# Mutations in a minibinder against protocatechuate 3,4-dioxygenase

The target was the alpha subunit of protocatechuate 3,4-dioxygenase from Streptosporangiaceae.

Target sequence: MLTPSQTVGPFFGHALPYEGGPDLVPEGHPGAITVTGRVLDGAGEPVPDAMLELWTGETGTRGVLRREGEGACGFGRCATAPDGTYRFRTAPPAGPYLALLVFARGLLCAVSTRVYLQDGPDPLLDSLEPGRRATLIAQRDGEVYRFDVRLQGEGETVFLEF

Starting binder sequence: SQMRQLMRQARQLSRRKRRIFERFYKLLKESGDPAAENPNAVVSPKHIRKLLRYLAKDPRNYRQYRQVRKQFLATGGKLPLSTIFLLFATA

This is the structural model for those sequences.
Amino acid sequence: MLTPSQTVGPFFGHALPYEGGPDLVPEGHPGAITVTGRVLDGAGEPVPDAMLELWTGETGTRGVLRREGEGACGFGRCATAPDGTYRFRTAPPAGPYLALLVFARGLLCAVSTRVYLQDGPDPLLDSLEPGRRATLIAQRDGEVYRFDVRLQGEGETVFLEF
Amino acid sequence: SQMRQLMRQARQLSRRKRRIFERFYKLLKESGDPAAENPNAVVSPKHIRKLLRYLAKDPRNYRQYRQVRKQFLATGGKLPLSTIFLLFATA
């Protein structure tokens, strides 16, 4: 498959991803989950030069590095593949959701959302119409949680406002 | 190094944003913040608050101010320097 030779690659896909960024825990870590999905534009097409940052909450782990002997860290970074796919391996969060930040070339600003691992009582979810609420809830299949990010259009993901 | 690559990418920012980002990097380096050595390490919250105070002084920096503040709150005060760069690059 063609790997494009880009004059200046997008910041998101070439400069900031680091080895092991998608893997917040080692392979085989007990209780590990996978969070995966696609980043899609308003036409439902994949966004291949997006980058996602995942935060699992307070863990004591700083930024990016697992220290020797630590089994987990609280931060991951993953660039999308050409088909828009991203994937993280992480320990489950202590709370009900993971924080997700998305950078993409067509966005005026980075967008922030939450990946809820299951539906349930929650101040943000309870404030939303059912169709909007549903965009924040990952679809579980075993230890895989599927969460698409739709940047615009039908089924647009709820993004946080502060 | 990852830091060298980040600073090379920072040269692609507009002059105003680049000046701010490089000033912030210098603050981190002079303060001994670990993020000056590893751009993916979390920046000390006190230094992020200094950045926010600086950004708030000039209306031209409002988008950078909003994005950094939003993510600072969303992550419970945990922002890598490389994330701050991305917030500047996209705002």

All structures and outcomes described here were computed predictions, and none was verified by experiment.

## 1. p.Asn40Ser, p.Ala41Val and p.Ser82Pro

In the starting binder, loop residue Asn40 lay against target Tyr18, and both it and Ser82 in helix 5 hydrogen-bonded to target Arg77. Ala41 made no stable contact. The mutant was predicted to bind less avidly than the parent and was discarded. It could not be placed reliably, although altering both partners of Arg77 was a plausible cause.

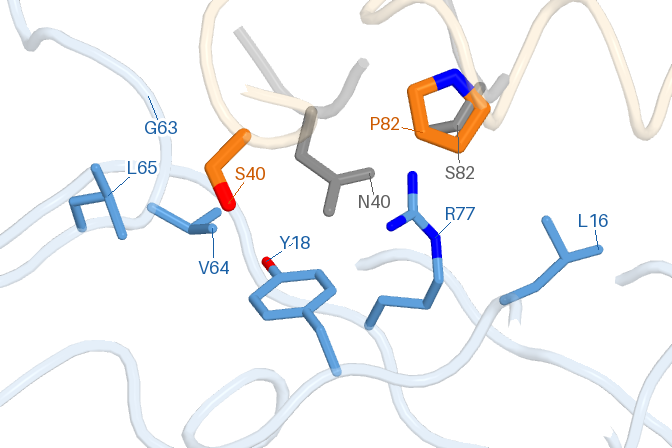
p.Asn40Ser and p.Ser82Pro near target Tyr18 and Arg77, with old side chains gray, new ones orange and target residues blue. Only one of the repeated predictions is pictured each time, with dashes for its possible hydrogen bonds; only those that persist from model to model count as bonds in the text.

## 2. p.Lys78Arg, p.Phe85Tyr and p.Leu87Gln

Binder loop residue Lys78 rested on target Trp55, while in helix 5 Phe85 grazed target Leu16 and Leu87 met target Phe103. Versus the parent, the mutant was predicted to bind about equally well, and it was not kept. Arg78 added hydrogen bonds along target Trp55, Gly57 and Glu58, and Tyr85 reached target Phe11. However, Gln87 scarcely met Phe103 and binder Pro80 left Trp55, so gains and losses may have cancelled.

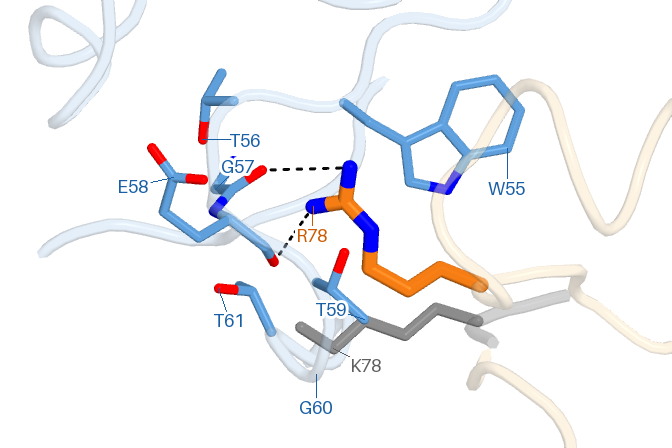
p.Lys78Arg beside target Trp55, Gly57 and Glu58.

## 3. p.Asn40Lys, p.Thr83Asn and p.Ala91Leu

Binder Asn40 and Thr83 (helix 5) both hydrogen-bonded to target Arg77, Thr83 also bonded to target Glu53, and terminal Ala91 skimmed target Leu108. With these mutations, predicted binding was far looser, and the parent stood. No dependable pose emerged, but lysine may have been repelled by Arg77.

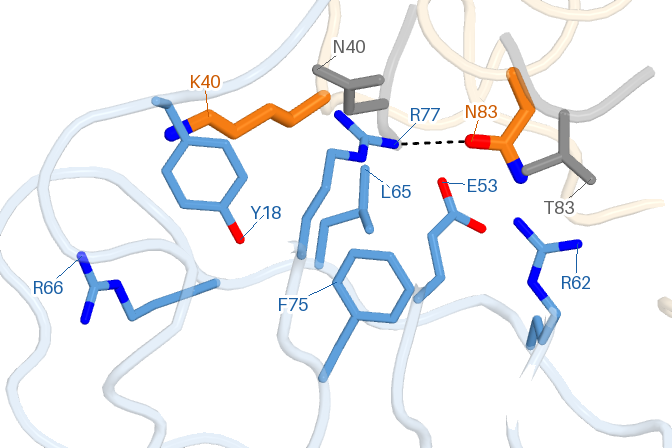
p.Asn40Lys and p.Thr83Asn near target Tyr18, Glu53 and Arg77.

## 4. p.Gln9Leu and p.Leu79Ala

Gln9 in binder helix 1 contacted target Ala15, and loop residue Leu79 only brushed target Trp55. The mutant was expected to bind far more avidly than the parent and replaced it. Leu9 and binder Phe85 now met target Phe12, while binder Asn40 and Lys70 gained hydrogen bonds to the target backbone at Ala72 and Ala110. Binder Gln71 lost its bond to target Ser112, and binder Thr90 left Phe12. Leucine probably suited the aromatic patch better than glutamine, but neither mutation was tested alone.

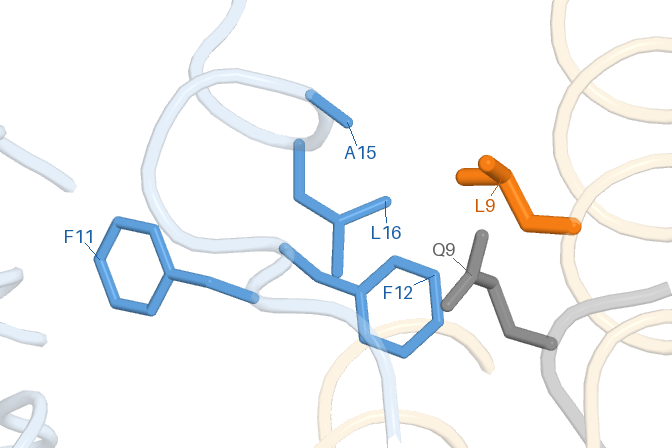
p.Gln9Leu beside target Phe11, Phe12 and Ala15.

## 5. p.Glu37Ile, p.Asn40Asp and p.Arg69Met

Binder Asn40 engaged target Tyr18, Ala72 and Arg77. Loop residue Glu37 had no lasting partner, and Arg69 in helix 4 grazed target Phe162. Versus the parent, the mutant bound worse in the model and was dropped. The binder shifted, with Asp40 exchanging the asparagine's contacts for a salt bridge to target Arg67, while Ile37 and Met69 stayed clear. One charge pair apparently could not replace the lost packing and hydrogen bonds.

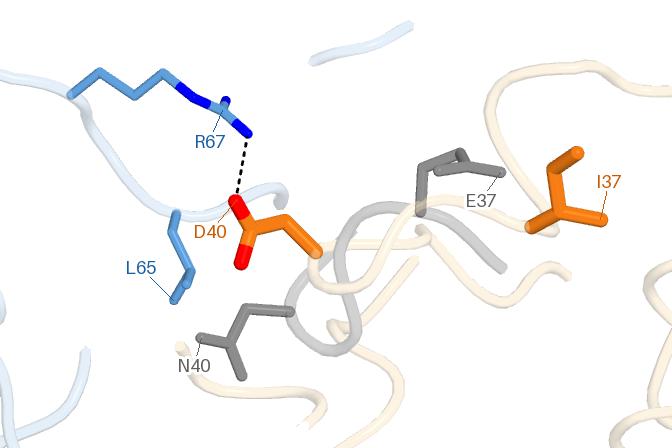
p.Asn40Asp and p.Glu37Ile near target Leu65 and Arg67, with the old binder superposed on the new pose.

## 6. p.Gln71His and p.Lys78Ala

Gln71 in binder helix 4 lay against target Leu101, and Lys78 against target Trp55. This pair gave looser predicted binding and was not retained. Both new residues contacted Trp55 and His71 kept Leu101, so local packing did not explain the result. The loss of the backbone bond between binder Asn40 and target Ala72 may have contributed.

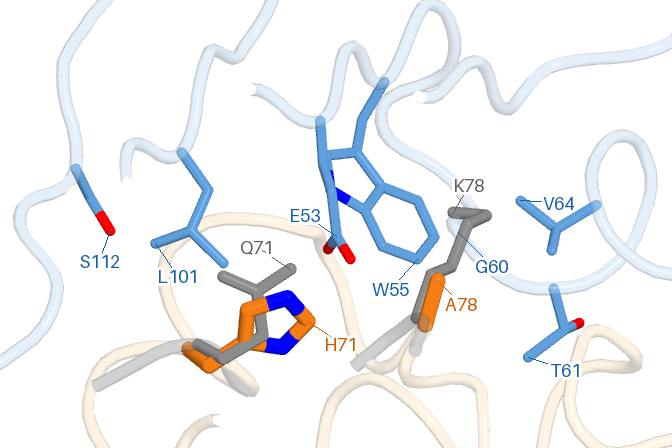
p.Lys78Ala and p.Gln71His near target Trp55 and Leu101.

## 7. p.Gln67His and p.Leu86Phe

Gln67 in binder helix 4 touched target Cys109, and Leu86 in helix 5 nestled among target Phe12, Leu16, Met51 and Phe103. The mutant was predicted to bind far less avidly than the parent, which was kept. In a shifted pose, His67 still met Cys109, but Phe86 lost Met51 and Phe103. The rigid ring probably fitted this hydrophobic pocket less well than branched leucine.

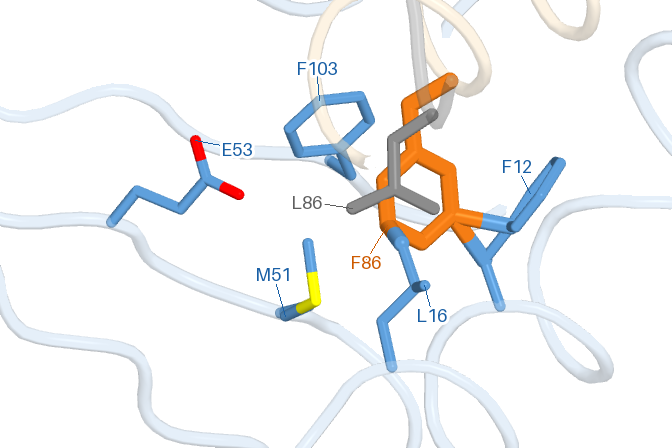
p.Leu86Phe with target Phe12, Leu16, Met51 and Phe103.

## 8. p.Pro34Ile, p.Glu37Lys and p.Gln71Ala

Binder loop residue Pro34 skimmed target Leu65, Glu37 had no regular contact, and Gln71 leaned on target Leu101. Versus the parent, computed binding was worse, and the mutations were discarded. None of the new residues held a contact, although others formed elsewhere. Alanine was presumably too short to reach Leu101, and losing proline may have loosened the loop.

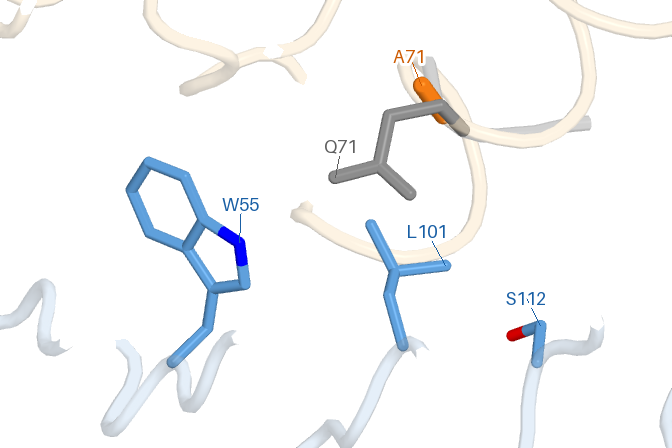
p.Gln71Ala near target Trp55, Leu101 and Ser112.

## 9. p.Gln5His, p.Lys78Ala and p.Pro80Val

Gln5 in binder helix 1 hydrogen-bonded to the backbone of target Ala15. Loop residues Lys78 and Pro80 lay on target Trp55, with Pro80 also meeting target Phe75. With these mutations, the binder was predicted to bind more tightly and became the parent. All three positions kept their partners, and binder Leu9 left target Phe12, so the contacts offered no clear explanation. Since p.Lys78Ala also appeared in trial 6, the earlier decline may have owed more to His71.

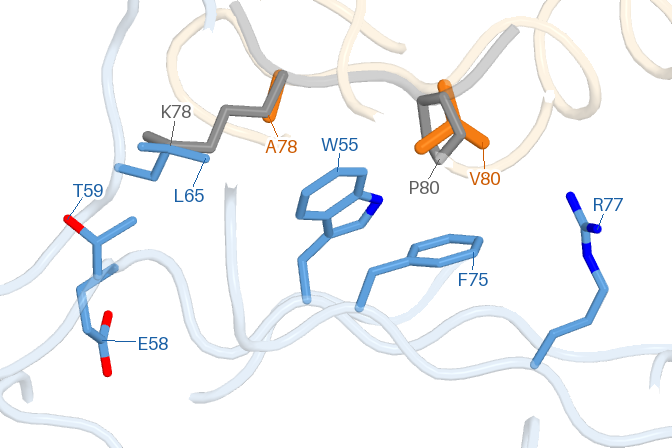
p.Pro80Val and p.Lys78Ala beside target Trp55 and Phe75.

## 10. p.Leu13Ala and p.Ser44Ala

Neither of these binder loop residues touched the target consistently. The mutant was expected to bind far less avidly than the parent and was dropped. The alanines also made no stable contact, yet the binder moved, separating its Phe85 from target Leu16 and its Leu86 from target Met51. The original residues may have supported the binder's own fold.

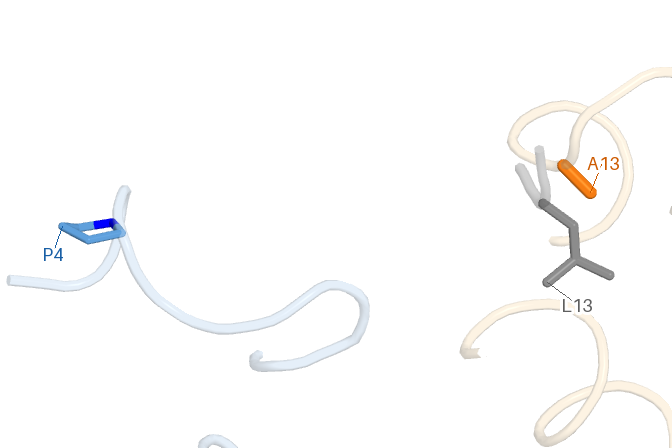
p.Leu13Ala with target Pro4.

## 11. p.Asp33Glu and p.Lys70Asn

Binder loop residue Asp33 had no settled partner, whereas Lys70 in helix 4 bonded to the backbone of target Ala110 and lay against target Phe162. Versus the parent, the mutant was predicted to bind better, and it was carried forward. Asn70 kept the packing and hydrogen-bonded to the target backbone at Leu160 and Phe162, and binder Arg69 also bonded to the latter. The short amide seemed well matched to the target's C-terminus, although an indirect effect of Glu33, still unengaged, remained possible.

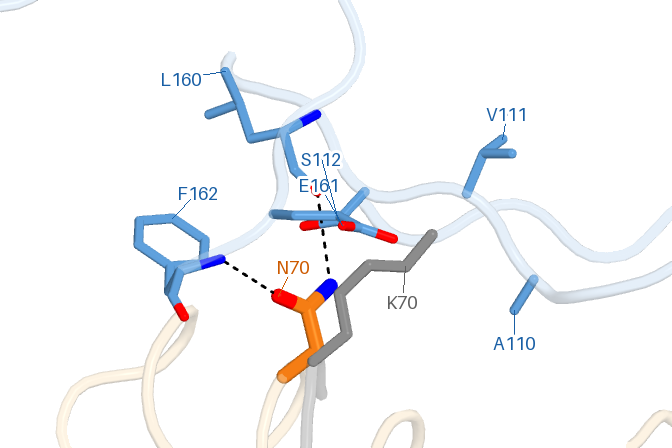
p.Lys70Asn near target Ala110, Leu160 and Phe162.

## 12. p.Leu6Ser, p.Gln67Tyr and p.Leu73Tyr

Leu6 in binder helix 1 brushed target Leu16, while Gln67 and Leu73 in helix 4 met target Cys109 and Phe162, respectively. For this combination, modelled binding was far looser, and the parent remained. Both tyrosines preserved those contacts and Ser6 lost only a marginal one, leaving the large decline unexplained. Serine may have weakened packing within the binder.

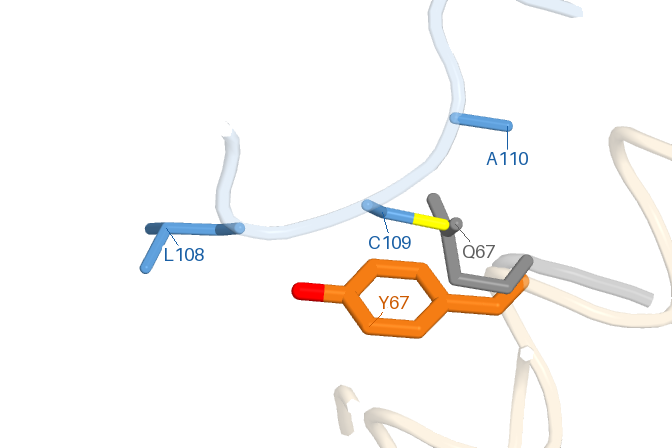
p.Gln67Tyr beside target Leu108, Cys109 and Ala110.

## 13. p.Arg66Tyr, p.Gln71Ile and p.Thr83Arg

In binder helix 4, Arg66 had no stable contact and Gln71 now only grazed target Trp55 and Leu101. Thr83 hydrogen-bonded to target Glu53. The mutant was predicted to bind far less avidly than the parent and was discarded. Tyr66 stayed clear and Ile71 skimmed Leu101, while Arg83 formed a salt bridge with Glu53 but approached the like charge of target Arg77. Its bulk and charge may have driven the accompanying shift, which broke hydrogen bonds from binder His5 and Asn40.

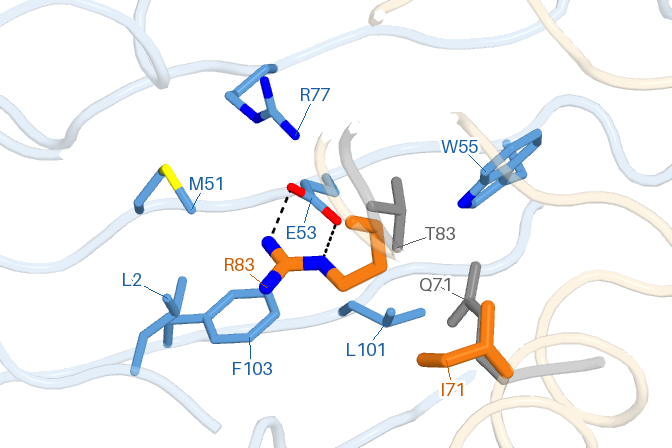
p.Thr83Arg and p.Gln71Ile near target Glu53, Arg77 and Leu101.

## 14. p.Asn70Pro, p.Ala78Ser and p.Ala79Leu

Binder Asn70 bonded to target Leu160 and Phe162, while Ala78 rested on target Trp55 and Ala79 lightly touched it. Versus the parent, predicted binding was far worse, and the mutant was not kept. No reliable placement was found. Proline lacks asparagine's hydrogen-bond donors and probably distorted helix 4, though restoring Leu79 may also have mattered.

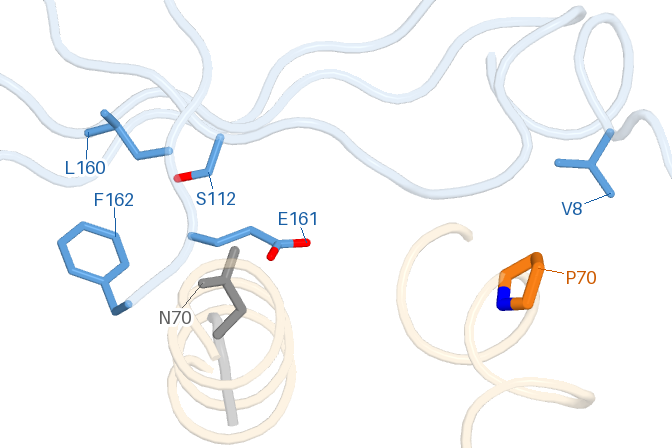
p.Asn70Pro near target Leu160 and Phe162, with the variant superposed on the earlier design's pose.

## 15. p.Gln71Arg, p.Gly76Gln and p.Leu86Glu

Binder Gln71 skimmed target Trp55 and Leu101, loop residue Gly76 lacked a partner, and Leu86 occupied the target's hydrophobic pocket. With these mutations, the binder was expected to bind far more loosely, and the parent stood. In an altered pose, Arg71 and Gln76 held no contacts and Glu86 only grazed target Leu16. The cost of burying a carboxylate among nonpolar residues was a likely cause.

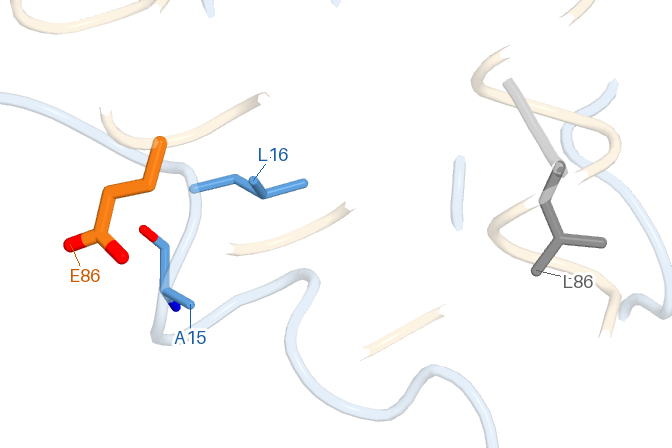
p.Leu86Glu near target Ala15 and Leu16, with the old binder superposed on the new pose.

## The final design and what the predictions favored

The best design came from trial 11 and was predicted to bind far better than the start. It carried p.Gln5His, p.Gln9Leu, p.Asp33Glu, p.Lys70Asn, p.Lys78Ala, p.Leu79Ala and p.Pro80Val.

Final binder sequence: SQMRHLMRLARQLSRRKRRIFERFYKLLKESGEPAAENPNAVVSPKHIRKLLRYLAKDPRNYRQYRQVRNQFLATGGAAVLSTIFLLFATA

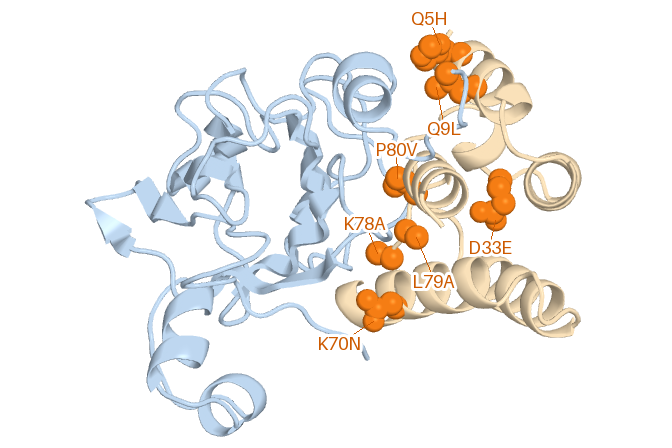
The final complex, with the target pale blue, the binder pale orange and side chains that differ from the start as orange spheres.

Because mutations always came in groups, preferences at single positions remained inferences. The predictions favored nonpolar side chains on the target's aromatic surfaces. Binder Leu86 sat among target Phe12, Leu16, Met51 and Phe103, with binder Leu9, Phe85 and Leu87 covering the surrounding patch. The binder's compact Val42, Thr75, Ala78 and Val80 gathered around target Trp55.

At polar sites, the predictions favored neutral hydrogen-bonding residues: binder Asn40 and Ser82 for target Arg77, Thr83 for target Glu53, and Asn70 for the target's C-terminal backbone. They disfavored designs with phenylalanine or glutamate at binder position 86, a charge at 40 or 83, or proline at 70 or 82. Designs that replaced binder Gln71 or trimmed possible supporting residues such as Leu6 and Leu13 also fared worse, and new salt bridges did not rescue those whose pose had shifted.